# Reading Single and Paired Substitutions in a Minibinder Against a TfoX N-terminal Domain-Containing Protein

Target, the bacterial TfoX N-terminal domain-containing protein: MSFSNSYREHVEERLAIVTPLRTRAMFGGVGIYSGDLFFALIAEDRLYFKVDDTNRGDFQERGMEPFYPYDSPKPMGYWELPPGVLDDPAELKLWVEKALGVAERAKRPRK

Starting binder, a 66-residue minibinder: NEFDDDLEDFSEDALEALYDVAKEMFGGFLAGQKAKGKFDKKEFLKAYKENKTIKDVFEELAKENQ

Predicted starting complex, target first:
């Protein structure tokens, strides 16, 4: 699993317009945070956003699919962002806000 | 070295999110290999700091349970 520096930089430029952004090379790809919220990742020069039941339909309506690492039959809870969304700041902001909500709800409660 | 000091800047919430992603990827790795294993945060962190590929880390974690 890998990524190109040019793709990473392109994604960072676009996402940073709509949210505070922090990225880290990890897992052979790139982990993407806003503050403490891990909401997206890059794998093999594709951008995936965190998904739960609240936003899955948005991805399904656009014909997108979840990430399957290592030829796995088991998908992750990250789905590929539809083409064109990354380049439209107003639309991108809406998709990012939903993914941040997913990440916030996924935080573990402390006992 | 892309892994040198990254983890030391993480809050507890950010680090837990990292572990959750790694665990989810490990589950996929196990399913693809038709293997068993447990995700171990400590061994994951050790391998992360040693700059191993994530696939090599997962192969080692899977071996520990065979």
């Amino acid at each position: 699993m890998s990524f190109s520096n040019s793709y990473r930089e392109h994604v960072e430029e676009r996402l940073a317009i709509v949210t505070p952004l922090r990225t880290r090379a990890m897992f052979g790809g790139v982990g993407i945070y806003s503050g403490d919220l891990f909401f997206a990742l890059i794998a093999e020069d594709r951008l995936y956003f965190k998904v739960d039941d609240t936003n899955r339909g948005d991805f399904q309506e656009r014909g997108m699919e979840p990430f399957y690492p290592y030829d796995s039959p088991k998908p992750m809870g990250y789905w590929e962002l539809p083409p064109g969304v990354l380049d439209d700041p107003a639309e991108l902001k809406l998709w990012v806000e939903k993914a941040l909500g997913v990440a916030e709800r996924a935080k573990r409660p402390r006992k | 070295n892309e892994f040198d000091d990254d983890l030391e800047d993480f809050s507890e919430d950010a680090l837990e999110a990292l572990y959750d992603v790694a665990k989810e990827m490990f589950g996929g790795f196990l399913a693809g290999q038709k293997a068993k294993g447990k995700f171990d945060k400590k061994e994951f962190l050790k391998a992360y700091k040693e700059n191993k590929t994530i696939k090599d880390v997962f192969e080692e974690l899977a071996k520990e349970n065979q």

The structures and binding outcomes in this handout all come from computation by a structure prediction model; none has been measured.

## 1. G28N and G32L

Would ordering G28N plus G32L give me a better binder than I have now? The parent sequence here is the starting binder.

Prediction: No, a worse binder.

Both glycines sit on the binder's helix 2. In the parent sequence, the backbone of G28 hydrogen-bonds to the target's S72, while G32 lies at the edge of the target's D71, S72 and P73. The mutant has no clearly modelled placement, so its new contacts cannot be read. One inference is that two larger side chains crowd a place where glycine leaves room. The parent sequence stays.

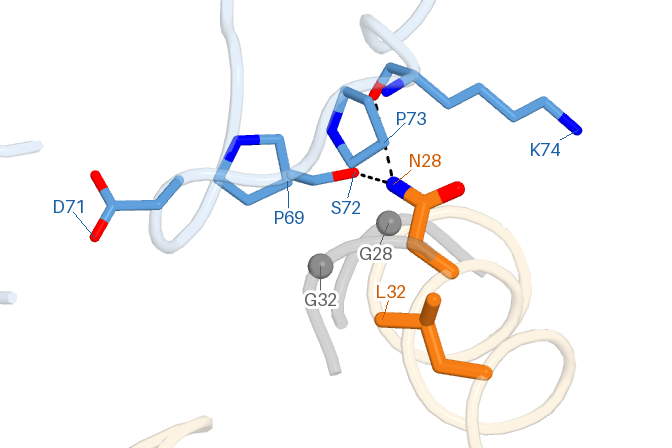
Close-up of G28N and G32L, with the old side chains gray, the new ones orange and target residues P69, D71, S72, P73 and K74 blue. Dashes in these pictures mark polar contacts in a single prediction; only those that persist from model to model count as bonds in the text.

## 2. F10K and L18M

Classify the F10K plus L18M mutant as affinity-enhancing, affinity-reducing, or neutral toward the target.

Prediction: Affinity-reducing.

F10, in a binder loop, packs against the target's R24 and Y33. L18, on helix 2, packs against the target's M26 and F27. The mutant's contacts are not modelled clearly enough to compare. A likely factor is K10, which brings a positive charge toward the target's positive R24, but the pair does not separate its effect from that of M18. The parent sequence stays.

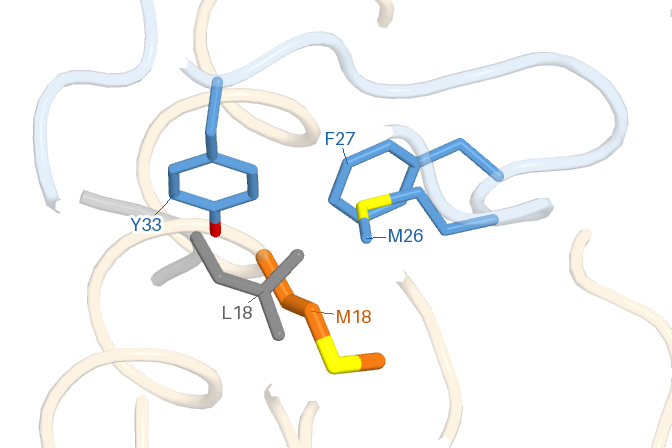
Close-up of L18M, with the variant laid onto the earlier design's pose, near target residues M26, F27 and Y33.

## 3. L18M and M25F

Quick sanity check on L18M plus M25F: gain, loss, or wash?

Prediction: Loss.

Both residues are on helix 2. M18 keeps its packing on the target's M26 but loses F27. M25 starts out against the target's M1, F27, Y70 and M76; F25 keeps all four and adds F67 and P69. Nearby, the G28 backbone loses its hydrogen bond to the target's S72, and A31 leaves P73. Perhaps the bulkier ring gains its own contacts at its neighbors' expense, though L18M may contribute. The parent sequence stays.

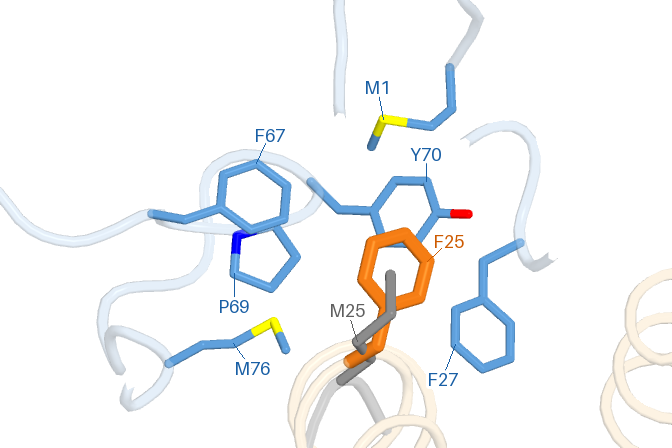
Close-up of M25F near target residues M1, F27, F67, P69, Y70 and M76.

## 4. F10Y and A31E

Imagine a mutant that differs from the parent sequence only by F10Y and A31E. How would its affinity for the target compare?

Prediction: Comparable affinity, roughly unchanged.

In the binder loop, Y10 keeps F10's packing on the target's R24 and Y33 and adds R22. On helix 2, A31 gives up its packing on the target's P73, and E31 only grazes K74. Tyrosine preserves the aromatic ring, which plausibly explains why position 10 tolerates it; the negative charge at 31 makes no firm contact with the positive lysine. The parent sequence stays.

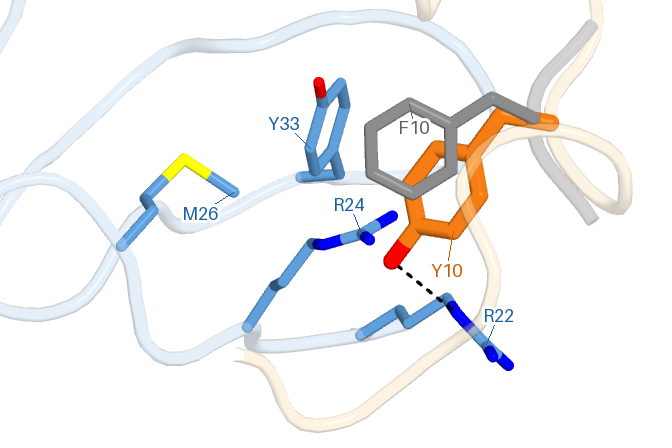
Close-up of F10Y near target residues R22, R24, M26 and Y33.

## 5. F44E

Is the F44E mutant worth pursuing for binding?

Prediction: No, it binds worse.

F44 sits on helix 3 of the binder and packs against the target's F27, one nonpolar ring against another. The mutant has no reliable modelled placement, so E44's own contacts remain unknown. The simplest inference is that a charged side chain is a poor substitute for a nonpolar one beside F27. The parent sequence stays.

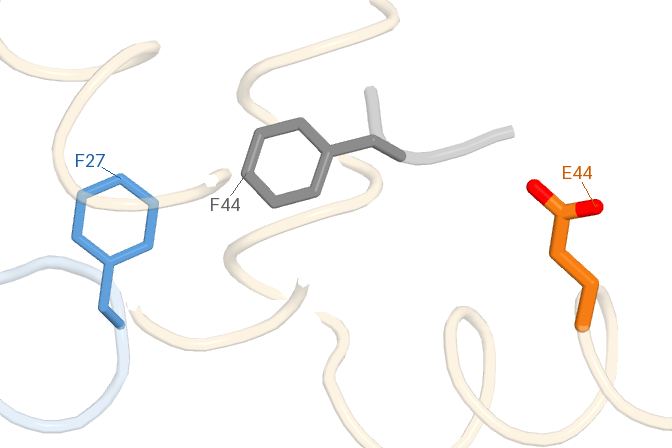
Close-up of F44E, with the variant laid onto the earlier design's pose, near target residue F27.

## 6. F3Y

Does the F3Y mutant bind the target more tightly than the parent sequence does?

Prediction: No, just as tightly.

F3 lies in a loop near the binder's start and packs against the target's A25 and M26. Y3 loses M26 and keeps only a marginal contact with A25. Since predicted affinity holds steady despite this, the packing at position 3 probably contributes little. The parent sequence stays.

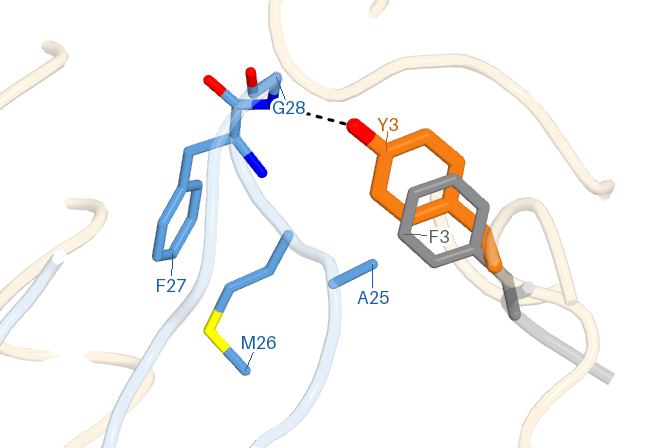
Close-up of F3Y near target residues A25, M26, F27 and G28.

## 7. D20E and V21L

Would ordering D20E plus V21L give me a better binder than I have now?

Prediction: No, a worse binder.

These neighbors are on helix 2. D20 forms a salt bridge with the target's R108, and V21 packs against the target's F27, F38 and Y78. Each substitution keeps the chemical character, acid for acid and nonpolar for nonpolar, but adds length. That extra size may fit badly, yet the mutant's contacts are not clearly modelled, and the pair hides which change matters. The parent sequence stays.

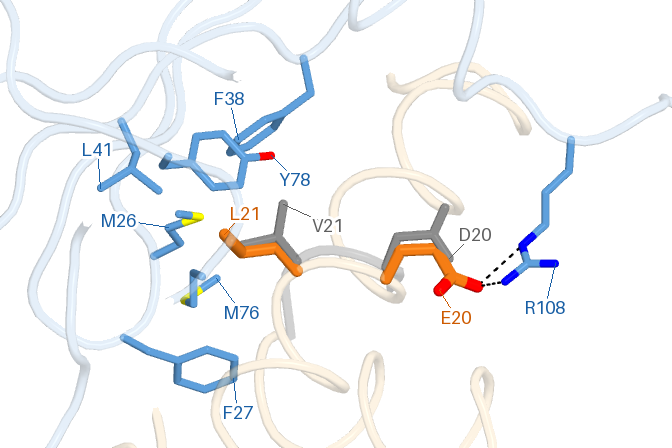
Close-up of V21L and D20E near target residues M26, F27, F38, L41, M76, Y78 and R108.

## 8. K55R

Classify the K55R mutant as affinity-enhancing, affinity-reducing, or neutral toward the target.

Prediction: Strongly affinity-reducing.

K55 is on helix 4 and has no steady contact with the target in the parent sequence. Arginine keeps the positive charge, and the mutant's placement is too uncertain to show what R55 does. Nothing in the contacts accounts for so large a predicted loss, so it is best left unexplained. The parent sequence stays.

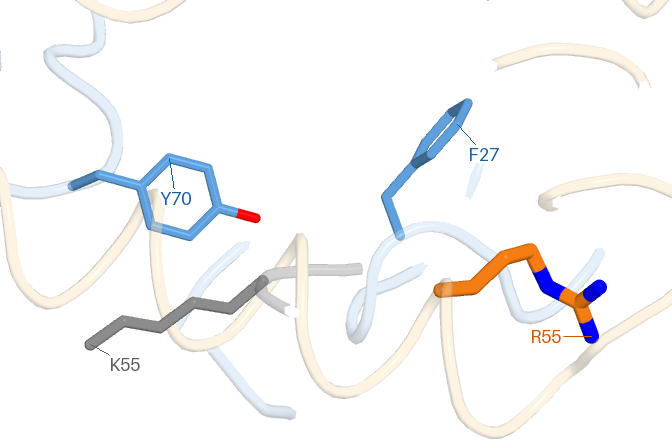
Close-up of K55R, with the variant laid onto the earlier design's pose, near target residues F27 and Y70.

## 9. L18M and G28A

Quick sanity check on L18M plus G28A: gain, loss, or wash?

Prediction: Gain.

On helix 2, M18 keeps L18's packing on the target's M26 and F27. A28 retains the backbone hydrogen bond to the target's S72 and adds packing on P69. Nearby, A31 shifts from the target's P73 to K74. A small nonpolar methyl group beside P69 is a plausible source of the gain, but the two substitutions arrive together, so neither can claim it. Both carry forward: the parent sequence now has M18 and A28.

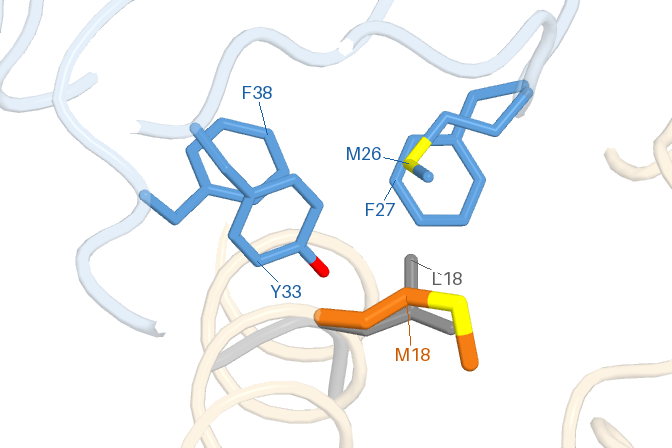
Close-up of L18M near target residues M26, F27, Y33 and F38.

## 10. G27E

Imagine a mutant that differs from the parent sequence only by G27E. How would its affinity for the target compare?

Prediction: Lower affinity than the parent sequence.

G27, on helix 2, sits at the fringe of the target's K74, and E27 does no better. Elsewhere, the binder's Y48 gains a hydrogen bond to the target's R24. Opposite charges at 27 and K74 might look promising, but no salt bridge forms. The contacts do not explain why the mutant is worse rather than merely equal. The parent sequence stays.

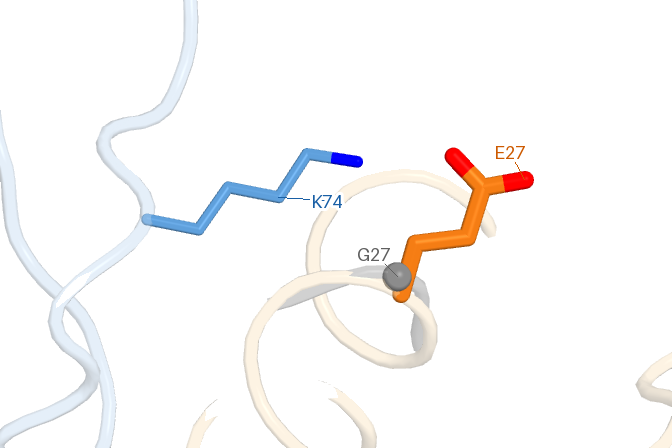
Close-up of G27E near target residue K74.

## 11. M18I and G27D

Is the M18I plus G27D mutant worth pursuing for binding?

Prediction: No, it binds worse.

On helix 2, I18 keeps M18's packing on the target's M26 and F27 and adds Y33. D27 now packs on the target's K74, where G27 had only a marginal contact. Meanwhile A14 loses both its packing on the target's Y33 and its backbone hydrogen bond to it. Possibly the new contacts come at the cost of A14's, but the pair cannot assign the loss to either substitution. The parent sequence stays.

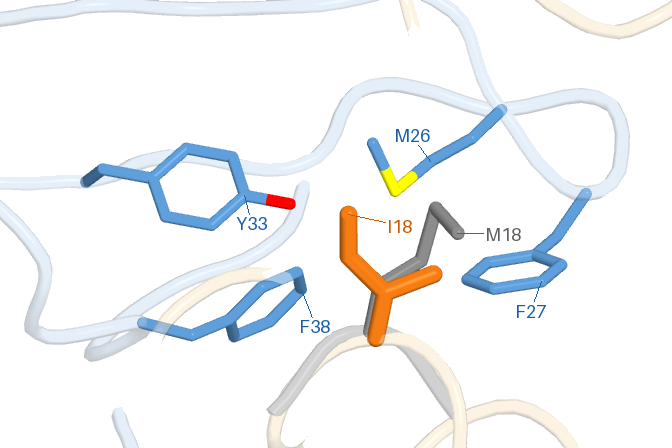
Close-up of M18I near target residues M26, F27, Y33 and F38.

## 12. F44I

Does the F44I mutant bind the target more tightly than the parent sequence does?

Prediction: Yes, far more tightly.

On helix 3, I44 packs against the target's F27 just as F44 does. Around it, D9 gains a salt bridge with the target's R22, M25 gains P69 and A47 gains F27, while V21 and M25 leave F27 and F58 leaves Y70. Isoleucine stays nonpolar but is smaller than phenylalanine, which may let the surroundings settle better; the contacts alone do not account for the size of the gain. I44 joins M18 and A28 in the parent sequence.

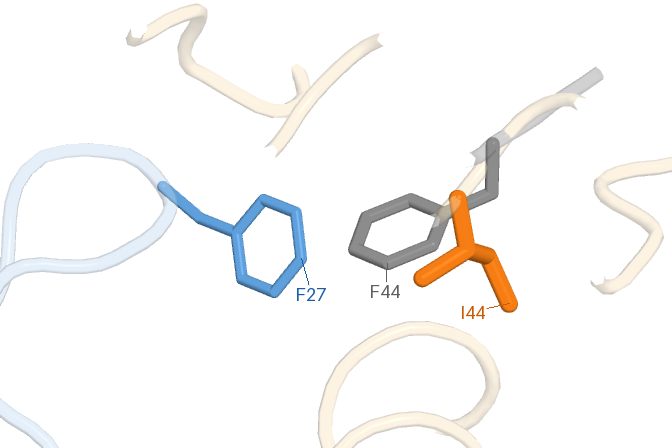
Close-up of F44I near target residue F27.

## 13. F10Q

Would ordering F10Q give me a better binder than I have now?

Prediction: No, a much worse binder.

In the current parent sequence, F10 packs on the target's R24. Q10 keeps that packing and adds hydrogen bonds to the target's R22 and Y33, yet D9 loses its salt bridge with R22 and I44 loses its packing on F27. A reasonable inference is that the polar side chain does not replace the aromatic ring, even with new hydrogen bonds. The parent sequence stays.

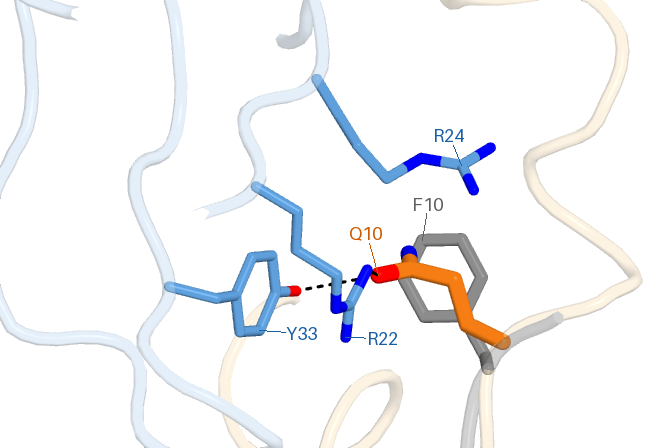
Close-up of F10Q near target residues R22, R24 and Y33.

## 14. M25Y and G32K

Classify the M25Y plus G32K mutant as affinity-enhancing, affinity-reducing, or neutral toward the target.

Prediction: Strongly affinity-reducing.

On helix 2, M25 packs on the target's M1, P69, Y70 and M76. Y25 loses Y70 but picks up M26 and F67, while K32 packs on Y70. The cost appears elsewhere: D9 loses its salt bridge with the target's R22, and E24 loses its hydrogen bond to the backbone of G77. The larger, more rigid tyrosine may disturb the fit, but K32 could share the blame. The parent sequence stays.

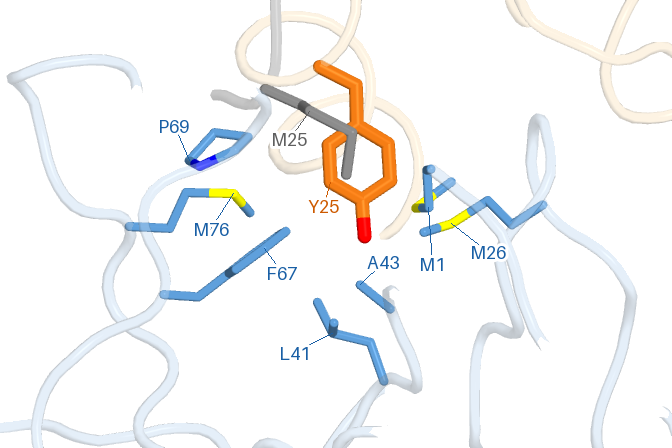
Close-up of M25Y near target residues M1, M26, L41, A43, F67, P69 and M76.

## 15. M25Y and F29Y

Quick sanity check on M25Y plus F29Y: gain, loss, or wash?

Prediction: Loss, and a large one.

Y25 trades the target's M1 for F67 and keeps P69, Y70 and M76. One turn along helix 2, Y29 holds F29's packing on the target's Y70. However, D9 replaces its salt bridge to the target's R22 with a backbone hydrogen bond, and A14 loses its backbone hydrogen bond to Y33. These losses plausibly matter, though the pair does not show which substitution causes them. The parent sequence stays.

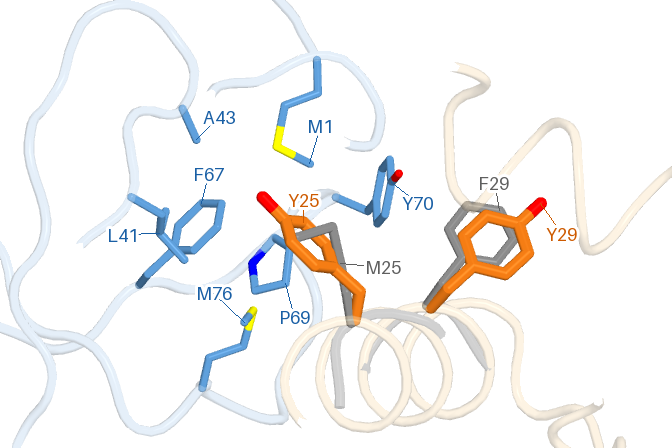
Close-up of M25Y and F29Y near target residues M1, L41, A43, F67, P69, Y70 and M76.

## 16. M25Y

Imagine a mutant that differs from the parent sequence only by M25Y. How would its affinity for the target compare?

Prediction: Lower affinity than the parent sequence.

Alone, Y25 keeps the target's P69 and M76, gains F27 and F67, and loses M1 and Y70. D6 also loses its salt bridge with the target's R24, and A17 and A47 lose their packing on F38 and F27. Tyrosine alone is therefore enough for a predicted loss, perhaps because its rigid ring suits this site less well than flexible methionine. The parent sequence stays.

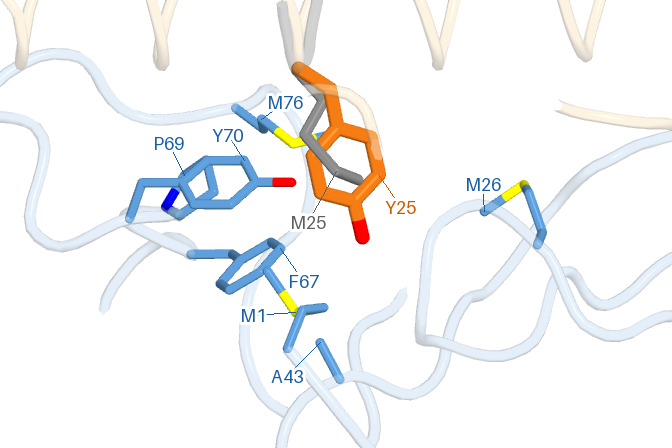
Close-up of M25Y near target residues M1, M26, A43, F67, P69, Y70 and M76.

## What this target wants from a binder

The best design is mutant 12, which carries L18M, G28A and F44I and is predicted to bind far more tightly than the starting binder.

Final binder: NEFDDDLEDFSEDALEAMYDVAKEMFGAFLAGQKAKGKFDKKEILKAYKENKTIKDVFEELAKENQ

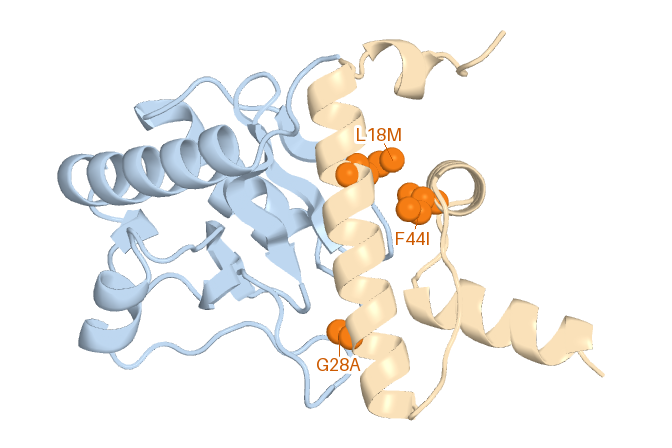
The whole final complex, with the target pale blue, the binder pale orange and the side chains that differ from the start shown as orange spheres.

The predictions favor a nonpolar core flanked by acids. At the core, M18, A22, I44, A47, Y48 and I54 gather around the target's F27. Position 44 wants a nonpolar side chain: isoleucine is strongly preferred to phenylalanine, and glutamate is disfavored. Methionine suits position 25, where tyrosine alone lowers predicted affinity and phenylalanine fares poorly in a pair. Position 10 favors an aromatic ring: tyrosine is tolerated alongside A31E, glutamine is strongly disfavored, and lysine appears only in a losing pair.

Around the core, acids answer the target's positive charges: D6 with R24, D9 with R22, E12 with R110, D13 with K107, and E16 and D20 with R108. Keeping them is sensible, though only D20 was varied, and only in a pair. Acids are not welcome everywhere, since G27E is predicted to hurt despite K74 nearby.

Small residues fit position 28, where alanine belongs to a winning pair and asparagine to a losing one. Both larger side chains tried at G32 also sit in losing pairs, so the case for glycine there is suggestive only. Finally, leave K55 alone: even arginine brings a large predicted loss that the contacts do not explain.